# Antibody Fv designs against dihydrodipicolinate reductase

The target, dihydrodipicolinate reductase from Alphaproteobacteria: MLRSLAICGVLMLAALPARAEFATVQDRATFLDLVAGRTLSRPMVTLKVTPDGAISGQGALWQVTGAWTWREGYFCRDLNWGGDALGYDCQVVLARGDTIRFVAERGRGDQAEFKLR

The starting Fv, with heavy (HC) and light (LC) chains each numbered sequentially: VH: EVQLLESGGGLVQPGGSLRLSCAASGFTFSNYDMSWVRQAPGKGLEWVSAISDDGSMIYYADSVKGRFTISRDNSKNTLYLQMNSLRAEDTAVYYCARDDPDSDIQFNLWGRGTLVTVSS VL: QSVLTQPPSVSAAPGQKVTISCSGSSSKKVINAFSWYQQLPGTAPKLLIYDNKKRQSGIPDRFSGSKSGTSATLGITGLQTGDEADYYCGTFDLSRQHIVFGGGTKLTVL

Computed backbone of the complex, before any changes:
């Protein structure tokens, strides 16, 4: 529901700062341009995603290993976190500058963000 | 020598605010992720918040989300915790701790702690 | 409610061996890698063991760590009076996406 509110008109007087927005990563080649050779990091977690379909990393007190494929616009992966298999999941990938976001369950689930280093 | 030194603790009434500082020395502060960990008197350790080396990634424990704000100033080698809407259960010694993002070793350096008391 | 359960206290005489347990819930995603921290009276915690069994630099080899399933054990041999402290285990909680600590174990050296 969109309404032309006088309130909205007043508050929208100040143009939003020009900022890069998250853009959906649409294909495997674009995804690899972002991640290959770089580390995905956040506090307590570091990961690498390699073109051969491997995920590896470490964070806090554990190792992460896994495999991924690109399917129908999704990053699809199996992960082991500290020896526990997390199950297959396909995720929407978005990027903004050096920040990459994964949204689980084909974009309907929880999200995780990493800095690309 | 490598050290972390917290300051800014004190007595505050419920609903009040405090800002904690953690001064780092003896290492390149901007290469490390940082955390706040607290310990209520006579109790165990509770992780509070973390911030990445450049400040771009920030996380909070559920118990403090919306009330606490972590930040850092790498030009001053200082980590901060702004604590608003304080409650009695926030009474604790607050430690800053260092993480190395390039290793599997976490919390390998701790400060001495600063006491926050939230009481009428 | 702690995800990790430790006994509240243990004791042993100087020169003896002691173990401290840390149990995770089988129904939670408790990571396969545990850390251990020592907190001497009136001081900040200090990392002893990470990745289940790796000793932090400067920690004597009479401190050891091991893991079985969702449980971890800290072993201390050749107990000294200076080992009297609180000991905490820690692990990564997958659902919370951060470290969680056990409730702590007070070691008394008699």
């Amino acid at each position: 529901m969109l309404r032309s509110l006088a309130i909205c008109g007043v508050l929208m007087l100040a143009a939003l700062p020009a900022r890069a927005e998250f853009a959906t990563v649409q294909d495997r080649a674009t995804f690899l341009d972002l991640v290959a050779g770089r580390t995905l990091s956040r506090p307590m977690v570091t990961l690498k995603v390699t073109p051969d379909g491997a995920i590896s990393g470490q964070g806090a007190l554990w190792q992460v290993t896994g495999a991924w494929t690109w399917r129908e616009g999704y990053f699809c992966r199996d992960l082991n976190w500290g020896g526990d298999a997390l199950g297959y999941d396909c995720q929407v990938v978005l990027a903004r500058g050096d920040t990459i976001r994964f949204v689980a369950e084909r974009g309907r689930g929880d999200q995780a963000e990493f800095k690309l280093r | 020598e490598v050290q972390l030194l917290e300051s800014g603790g004190g007595l505050v009434q419920p609903g009040g605010s405090l800002r904690l500082s953690c001064a780092a020395s003896g290492f390149t502060f901007s290469n490390y992720d940082m955390s706040w960990v607290r310990q209520a008197p006579g109790k165990g350790l509770e992780w509070v918040s973390a911030i990445s080396d450049d400040g771009s990634m920030i996380y909070y424990a559920d118990s403090v989300k919306g009330r606490f704000t972590i930040s850092r100033d790498n030009s001053k080698n200082t980590l901060y915790l702004q604590m608003n809407s304080l409650r009695a259960e926030d009474t604790a010694v607050y430690y800053c701790a260092r993480d190395d993002p390039d290793s599997d070793i976490q919390f390998n350096l701790w400060g001495r702690g600063t006491l926050v008391t939230v009481s009428s | 409610q702690s995800v990790l359960t430790q006994p509240p206290s243990v004791s042993a005489a100087p020169g003896q061996k002691v173990t401290i347990s840390c149990s995770g819930s089988s129904s939670k995603k408790v990571i396969n890698a545990f850390s251990w921290y020592q907190q001497l009276p009136g001081t900040a915690p200090k990392l002893l063991i990470y990745d289940n069994k790796k000793r932090q630099s400067g920690i004597p080899d009479r401190f050891s760590g091991s893991k079985s399933g969702t449980s971890a054990t800290l072993g201390i041999t050749g107990l000294q009076t200076g080992d009297e402290a609180d000991y905490y285990c820690g692990t990564f909680d997958l659902s919370r996406q951060h470290i969680v600590f056990g409730g702590g174990t007070k070691l008394t050296v008699l």

All structures and effects on binding described here came from computation, not from experiment.

## HC D99T and LC L94A

Together, HC D99T and LC L94A were computed to be strongly unfavorable against the starting design, the first reference. HC Asp99 had only grazed target Met44, while LC Leu94 had packed on target Trp81. Alanine offers an indole ring little surface, a plausible cost, but the design had no reliable pose and neither replacement was tested alone.

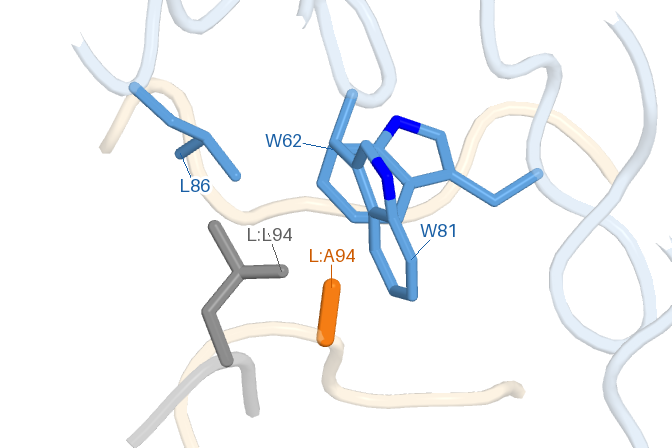
LC L94A near target Trp62, Trp81 and Leu86, with the old side chain gray, the new one orange and target residues blue. Each close-up shows one of several predicted models, with close polar atoms joined by dashes; only those that persist from model to model count as bonds in the text.

## HC F107L

With HC F107L, the design was predicted to bind worse. Phe107, in CDR-H3, had packed on target Met44, and the leucine variant could not be placed with confidence. Aromatic rings pair well with methionine, so hydrophobicity alone may have been an inadequate substitute.

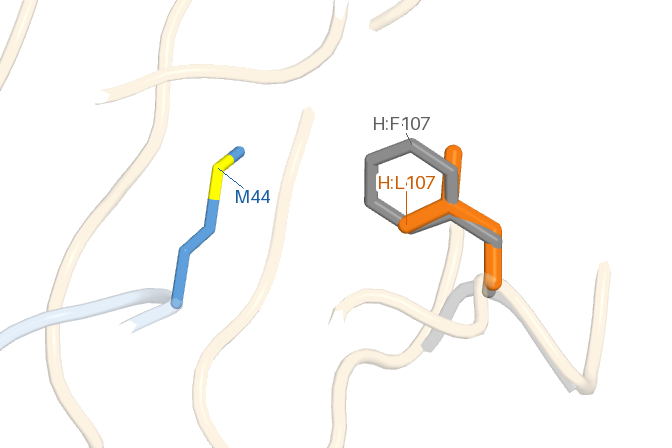
HC F107L beside target Met44, with the variant laid onto the earlier pose.

## LC S35Y

The replacement LC S35Y was computed to be unfavorable. Ser35, in CDR-L1, had made slight contact with target Leu61. No dependable pose emerged with tyrosine, whose ring may have needed more room than the site allowed.

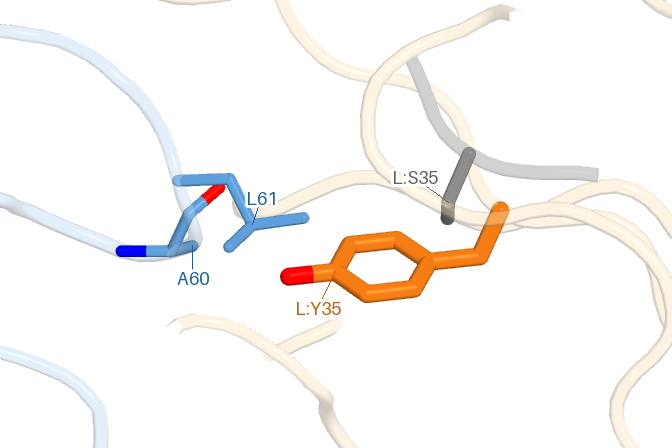
LC S35Y near target Ala60 and Leu61.

## HC S103H

Predicted binding was essentially unchanged by HC S103H, and the reference was retained. Ser103, in CDR-H3, had brushed target Gln58, and histidine found no lasting partner. The position appeared to be peripheral.

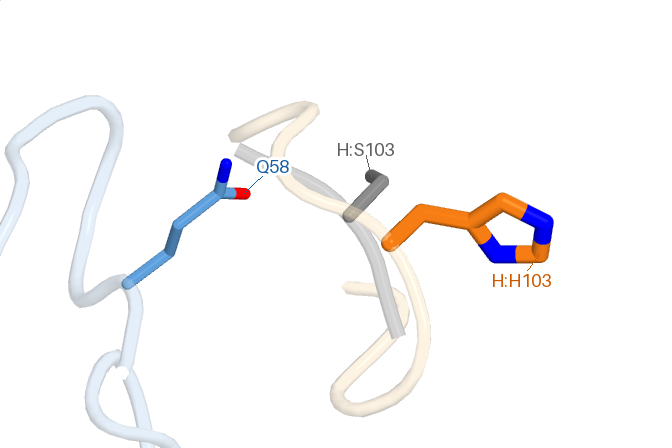
HC S103H near target Gln58.

## HC D33Q

The HC D33Q design was predicted to bind much worse. Asp33, in CDR-H1, had packed on target Pro43 and formed a salt bridge with target Arg117. Glutamine is neutral and longer, so either lost charge or poorer fit could have contributed. Its own position in the complex remained uncertain.

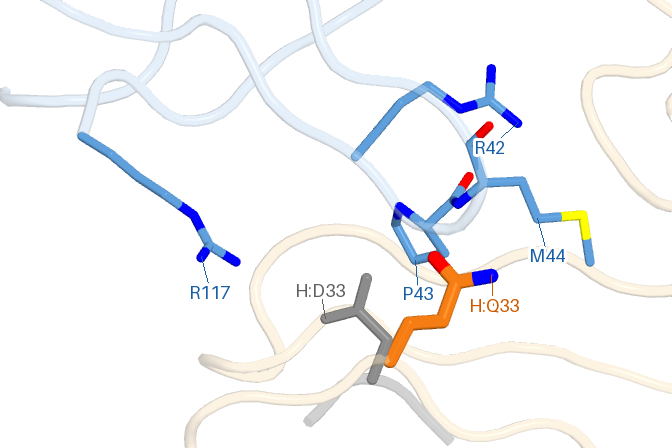
HC D33Q, laid onto the earlier pose, with target Arg42, Pro43, Met44 and Arg117.

## HC M57N and LC F92T

Combining HC M57N with LC F92T was computed to be highly unfavorable. HC Met57, in CDR-H2, had lain against target Arg42, Glu113, Phe114 and Lys115, and LC Phe92, in CDR-L3, against target Met44, Val45 and Trp62. Both gave way to smaller, polar side chains, and no credible pose resulted. Lost packing was a likely cause, although the two effects could not be separated.

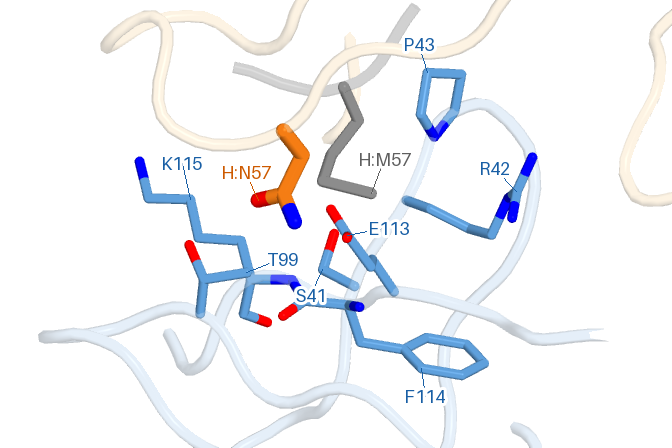
HC M57N near target Arg42, Glu113, Phe114 and Lys115.

## HC N108I and LC Q97N

The design carrying HC N108I and LC Q97N was predicted to bind much better and became the reference. HC position 108, in CDR-H3, had no stable target contact before or after. In CDR-L3, the shorter LC Asn97 still packed on and hydrogen bonded to target Arg42. It gave up the backbone hydrogen bond that Gln97 had made to that residue and gained a bond to the backbone of target Pro43.

Contacts also shifted elsewhere. The backbones of LC Asn32 and Phe34 formed hydrogen bonds with target Asp84 and Trp62, respectively, and LC Ala33 packed on target Gly82. HC Ala50 lost contact with target Pro43, as did HC Tyr59 with target Arg42. The gain may have reflected closer seating of the light chain, but neither replacement could be credited alone.

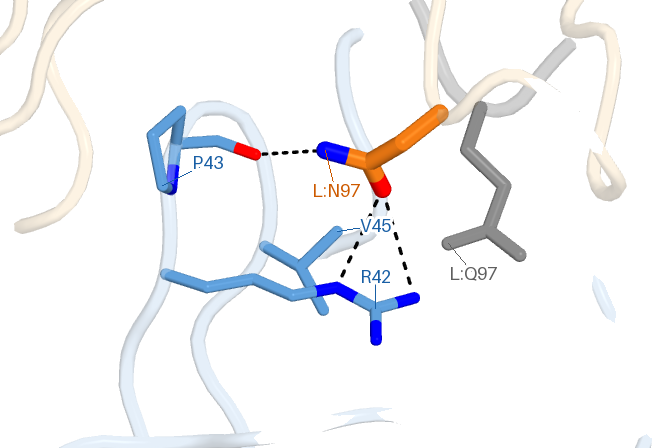
LC Q97N with target Arg42, Pro43 and Val45.

## HC P101Y and LC A33L

Against the new reference, HC P101Y with LC A33L was computed to be strongly unfavorable. The backbone of HC Pro101 had hydrogen bonded to target Thr46, whereas Tyr101 packed on target Pro43. LC Ala33 had rested on target Trp62 and Gly82, whereas Leu33 met target Met44 and Leu61. The Fv adopted a different pose, suggesting that the previous one could not accommodate one or both larger side chains.

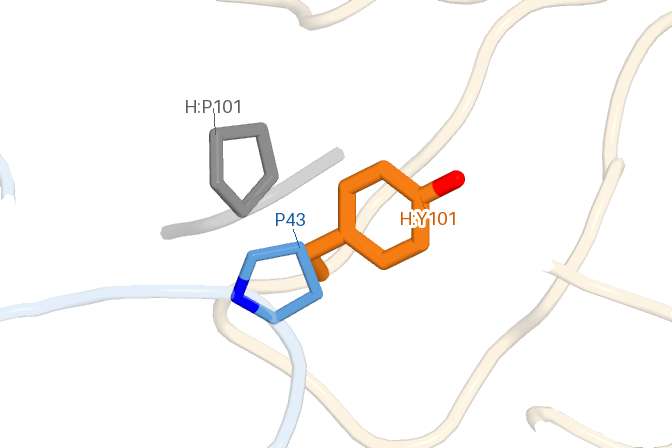
HC P101Y near target Pro43, with the old binder laid onto the new pose.

## HC D33E and LC F92Q

Much worse binding was predicted for HC D33E with LC F92Q. In the reference, HC Asp33 packed on target Pro43, no longer making its salt bridge, and LC Phe92 contacted target Met44, Ala60, Trp62 and Trp81. Glutamate preserved charge but added length, while glutamine put a polar amide into a hydrophobic cluster. Either could have interfered, and the modelled complex was too uncertain to say which.

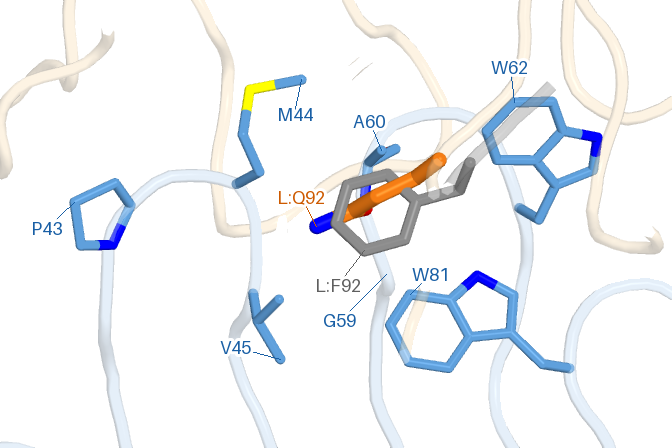
LC F92Q, laid onto the earlier pose, among target Met44, Val45, Ala60, Trp62 and Trp81.

## HC Y59R and HC F107I

The pair HC Y59R and HC F107I was computed to be very unfavorable, with no trustworthy pose. Tyr59, in CDR-H2, had packed on target Pro43. Arginine removed that ring and may have been repelled by target Arg42. HC Phe107 by now lacked a steady target contact, so any cost of isoleucine there may have been indirect, perhaps through loop shape.

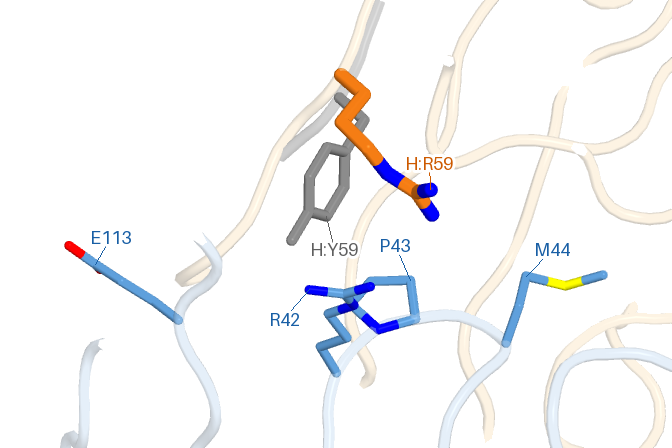
HC Y59R, laid onto the earlier pose, near target Arg42, Pro43, Met44 and Glu113.

## HC Q106P

HC Q106P was computed to be favorable, and this design became the reference. Gln106 had packed on target Ala60, while proline made only light contact with Ala60 and Leu61. The contacts did not explain the gain. Proline restricts the backbone and may have steadied CDR-H3 in a suitable conformation.

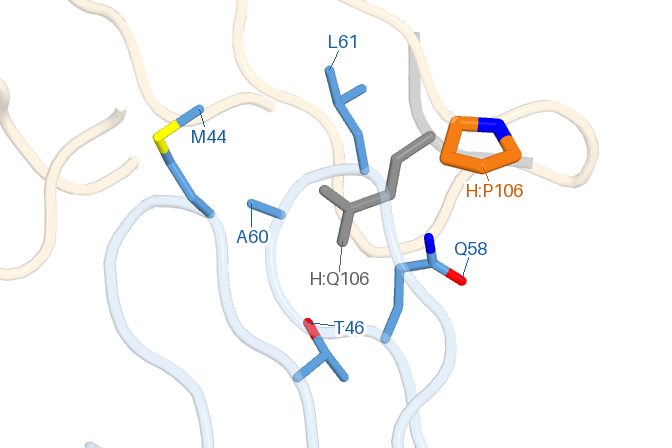
HC Q106P near target Gln58, Ala60 and Leu61.

## LC A33D

With LC A33D, the Fv was predicted to bind far worse. The alanine methyl group had fitted against target Trp62 and Gly82, and no convincing pose was found for aspartate. A larger, charged group probably suited this close contact poorly, particularly with target Asp84 nearby.

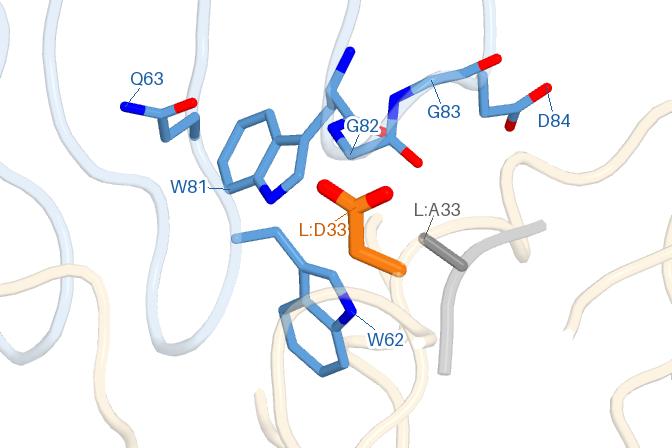
LC A33D, laid onto the earlier pose, near target Trp62, Gly82 and Asp84.

## LC A33F

LC A33F was computed to be highly unfavorable. Phenylalanine might in principle have stacked on target Trp62, but alanine's contacts with Trp62 and Gly82 gave way to an unresolved pose. Considered alongside aspartate and the paired leucine replacement, this pointed to limited space as the common problem.

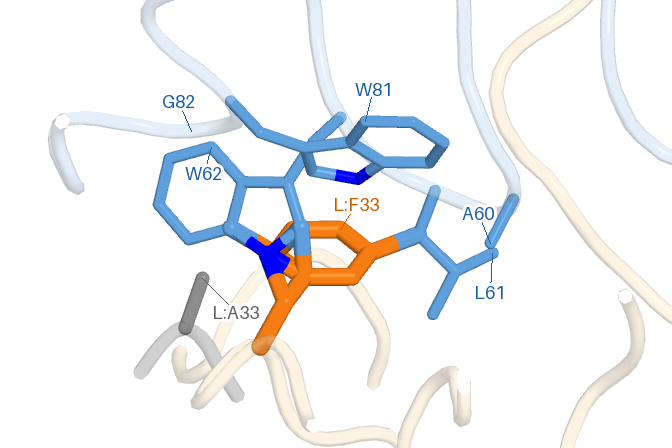
LC A33F near target Leu61, Trp62, Trp81 and Gly82.

## LC I99V

The LC I99V design was predicted to bind much worse. Both isoleucine and valine at this CDR-L3 position packed on target Met44. However, packing was lost between LC Phe92 and target Met44, LC Asn97 and target Arg42, and HC Met57 and target Pro43, although HC Ala50 regained Pro43. Removing a single carbon atom apparently disturbed the fit of several neighbors.

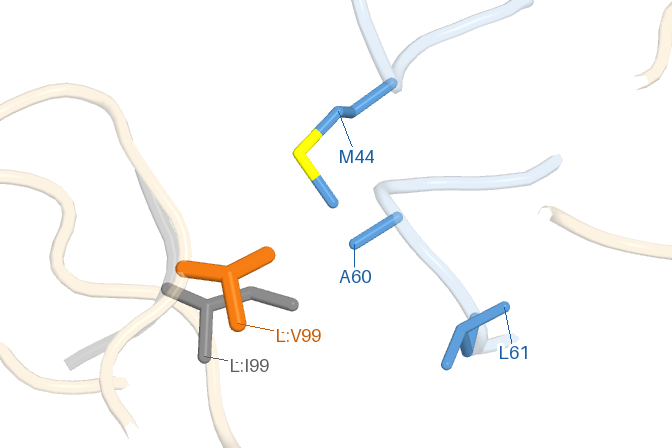
LC I99V near target Met44, Ala60 and Leu61.

## LC K28Q and LC F34W

In CDR-L1, LC K28Q with LC F34W was computed to be strongly unfavorable. Lys28 had been in marginal contact with target Glu105, and the Phe34 backbone had hydrogen bonded to target Trp62. Neither new residue held a target contact. The bulkier tryptophan may have displaced the loop backbone, though loss of the lysine charge could also have mattered.

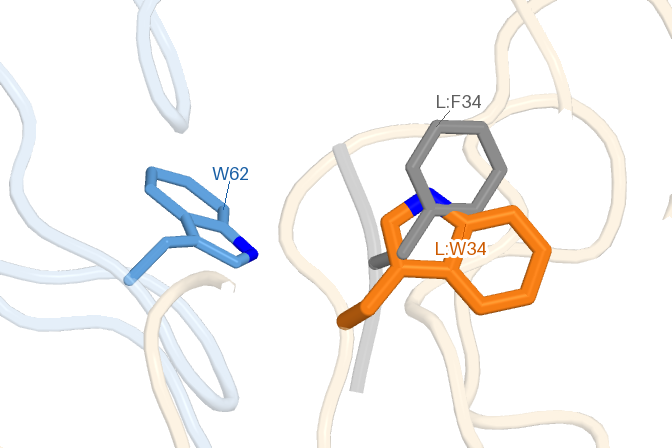
LC F34W near target Trp62.

## LC F92M

Far worse binding was predicted for LC F92M. Phenylalanine had touched target Met44, Val45, Ala60, Trp62 and Trp81, whereas methionine reached only the two tryptophans. LC Ile99 picked up Ala60, evidently without compensating. This single replacement suggested that the site needed a broad, rigid ring, consistent with the paired threonine and glutamine designs.

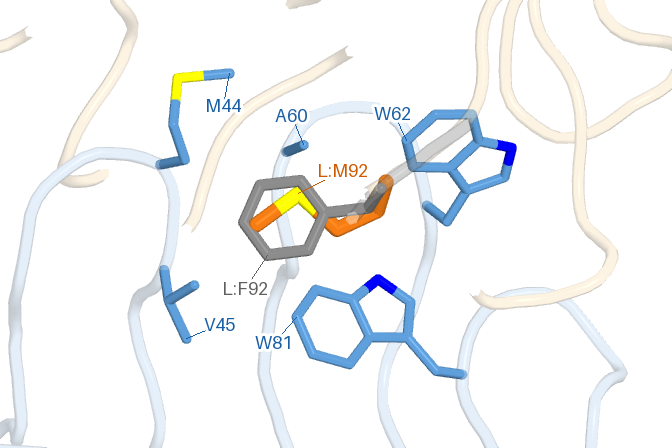
LC F92M among target Met44, Val45, Ala60, Trp62 and Trp81.

## LC H98L

The LC H98L design was predicted to bind better and became the reference. His98, in CDR-L3, had made no persistent target contact, and leucine only skimmed target Met44. Elsewhere, HC Trp47 gained packing on Met44, and HC Ile108 on target Leu61. The benefit was therefore probably indirect, through adjustment of the residues around these hydrophobic side chains.

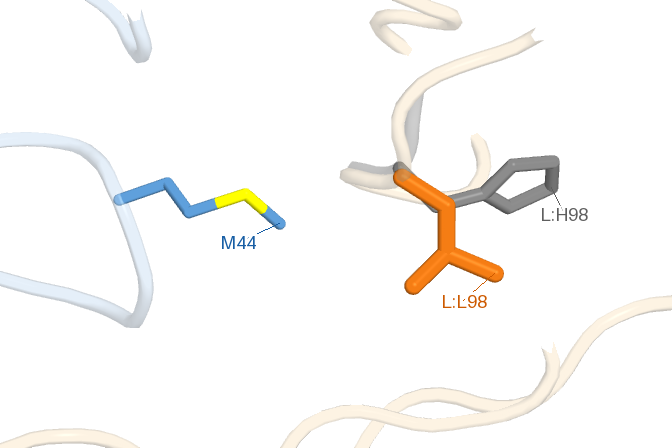
LC H98L near target Met44.

## The final design

The best design combined HC Q106P, HC N108I, LC Q97N and LC H98L. It had a confidently modelled interface and was predicted to bind much better than the starting Fv.

Its sequence: VH: EVQLLESGGGLVQPGGSLRLSCAASGFTFSNYDMSWVRQAPGKGLEWVSAISDDGSMIYYADSVKGRFTISRDNSKNTLYLQMNSLRAEDTAVYYCARDDPDSDIPFILWGRGTLVTVSS VL: QSVLTQPPSVSAAPGQKVTISCSGSSSKKVINAFSWYQQLPGTAPKLLIYDNKKRQSGIPDRFSGSKSGTSATLGITGLQTGDEADYYCGTFDLSRNLIVFGGGTKLTVL

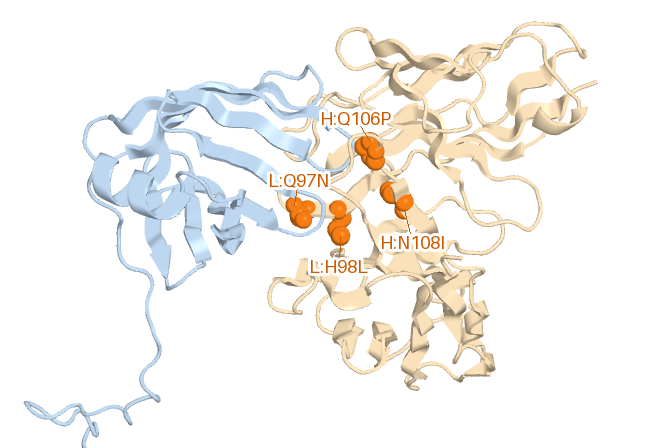
The final complex, with the target pale blue, the binder pale orange and side chains differing from the start as orange spheres.

## What the target wants from a binder

The predictions favored closely fitted hydrophobic packing on target Met44, Leu61, Trp62 and Trp81. The clearest requirements were an aromatic ring at LC Phe92, the full isoleucine side chain at LC Ile99 and a small residue at LC Ala33. They also favored keeping HC Asp33 beside target Pro43 and Met44, HC Phe107 in CDR-H3 and the compact LC Ser35.

Other positions were supported only by paired replacements. These included the packing residues HC Met57, HC Tyr59 and LC Leu94, and the favorable combination of hydrophobic HC Ile108 with the short amide of LC Asn97 at target Arg42 and Pro43. In the final model, HC Asp53 and Asp54 formed salt bridges with target Arg117 and Lys115, respectively, but neither was varied.

The predictions also favored proline at HC position 106 and leucine at LC position 98, where direct contact was modest. They argued against adding bulk to the close-fitting CDR-L1 and against making the central packing residues smaller or more polar, even by a replacement as conservative as isoleucine to valine.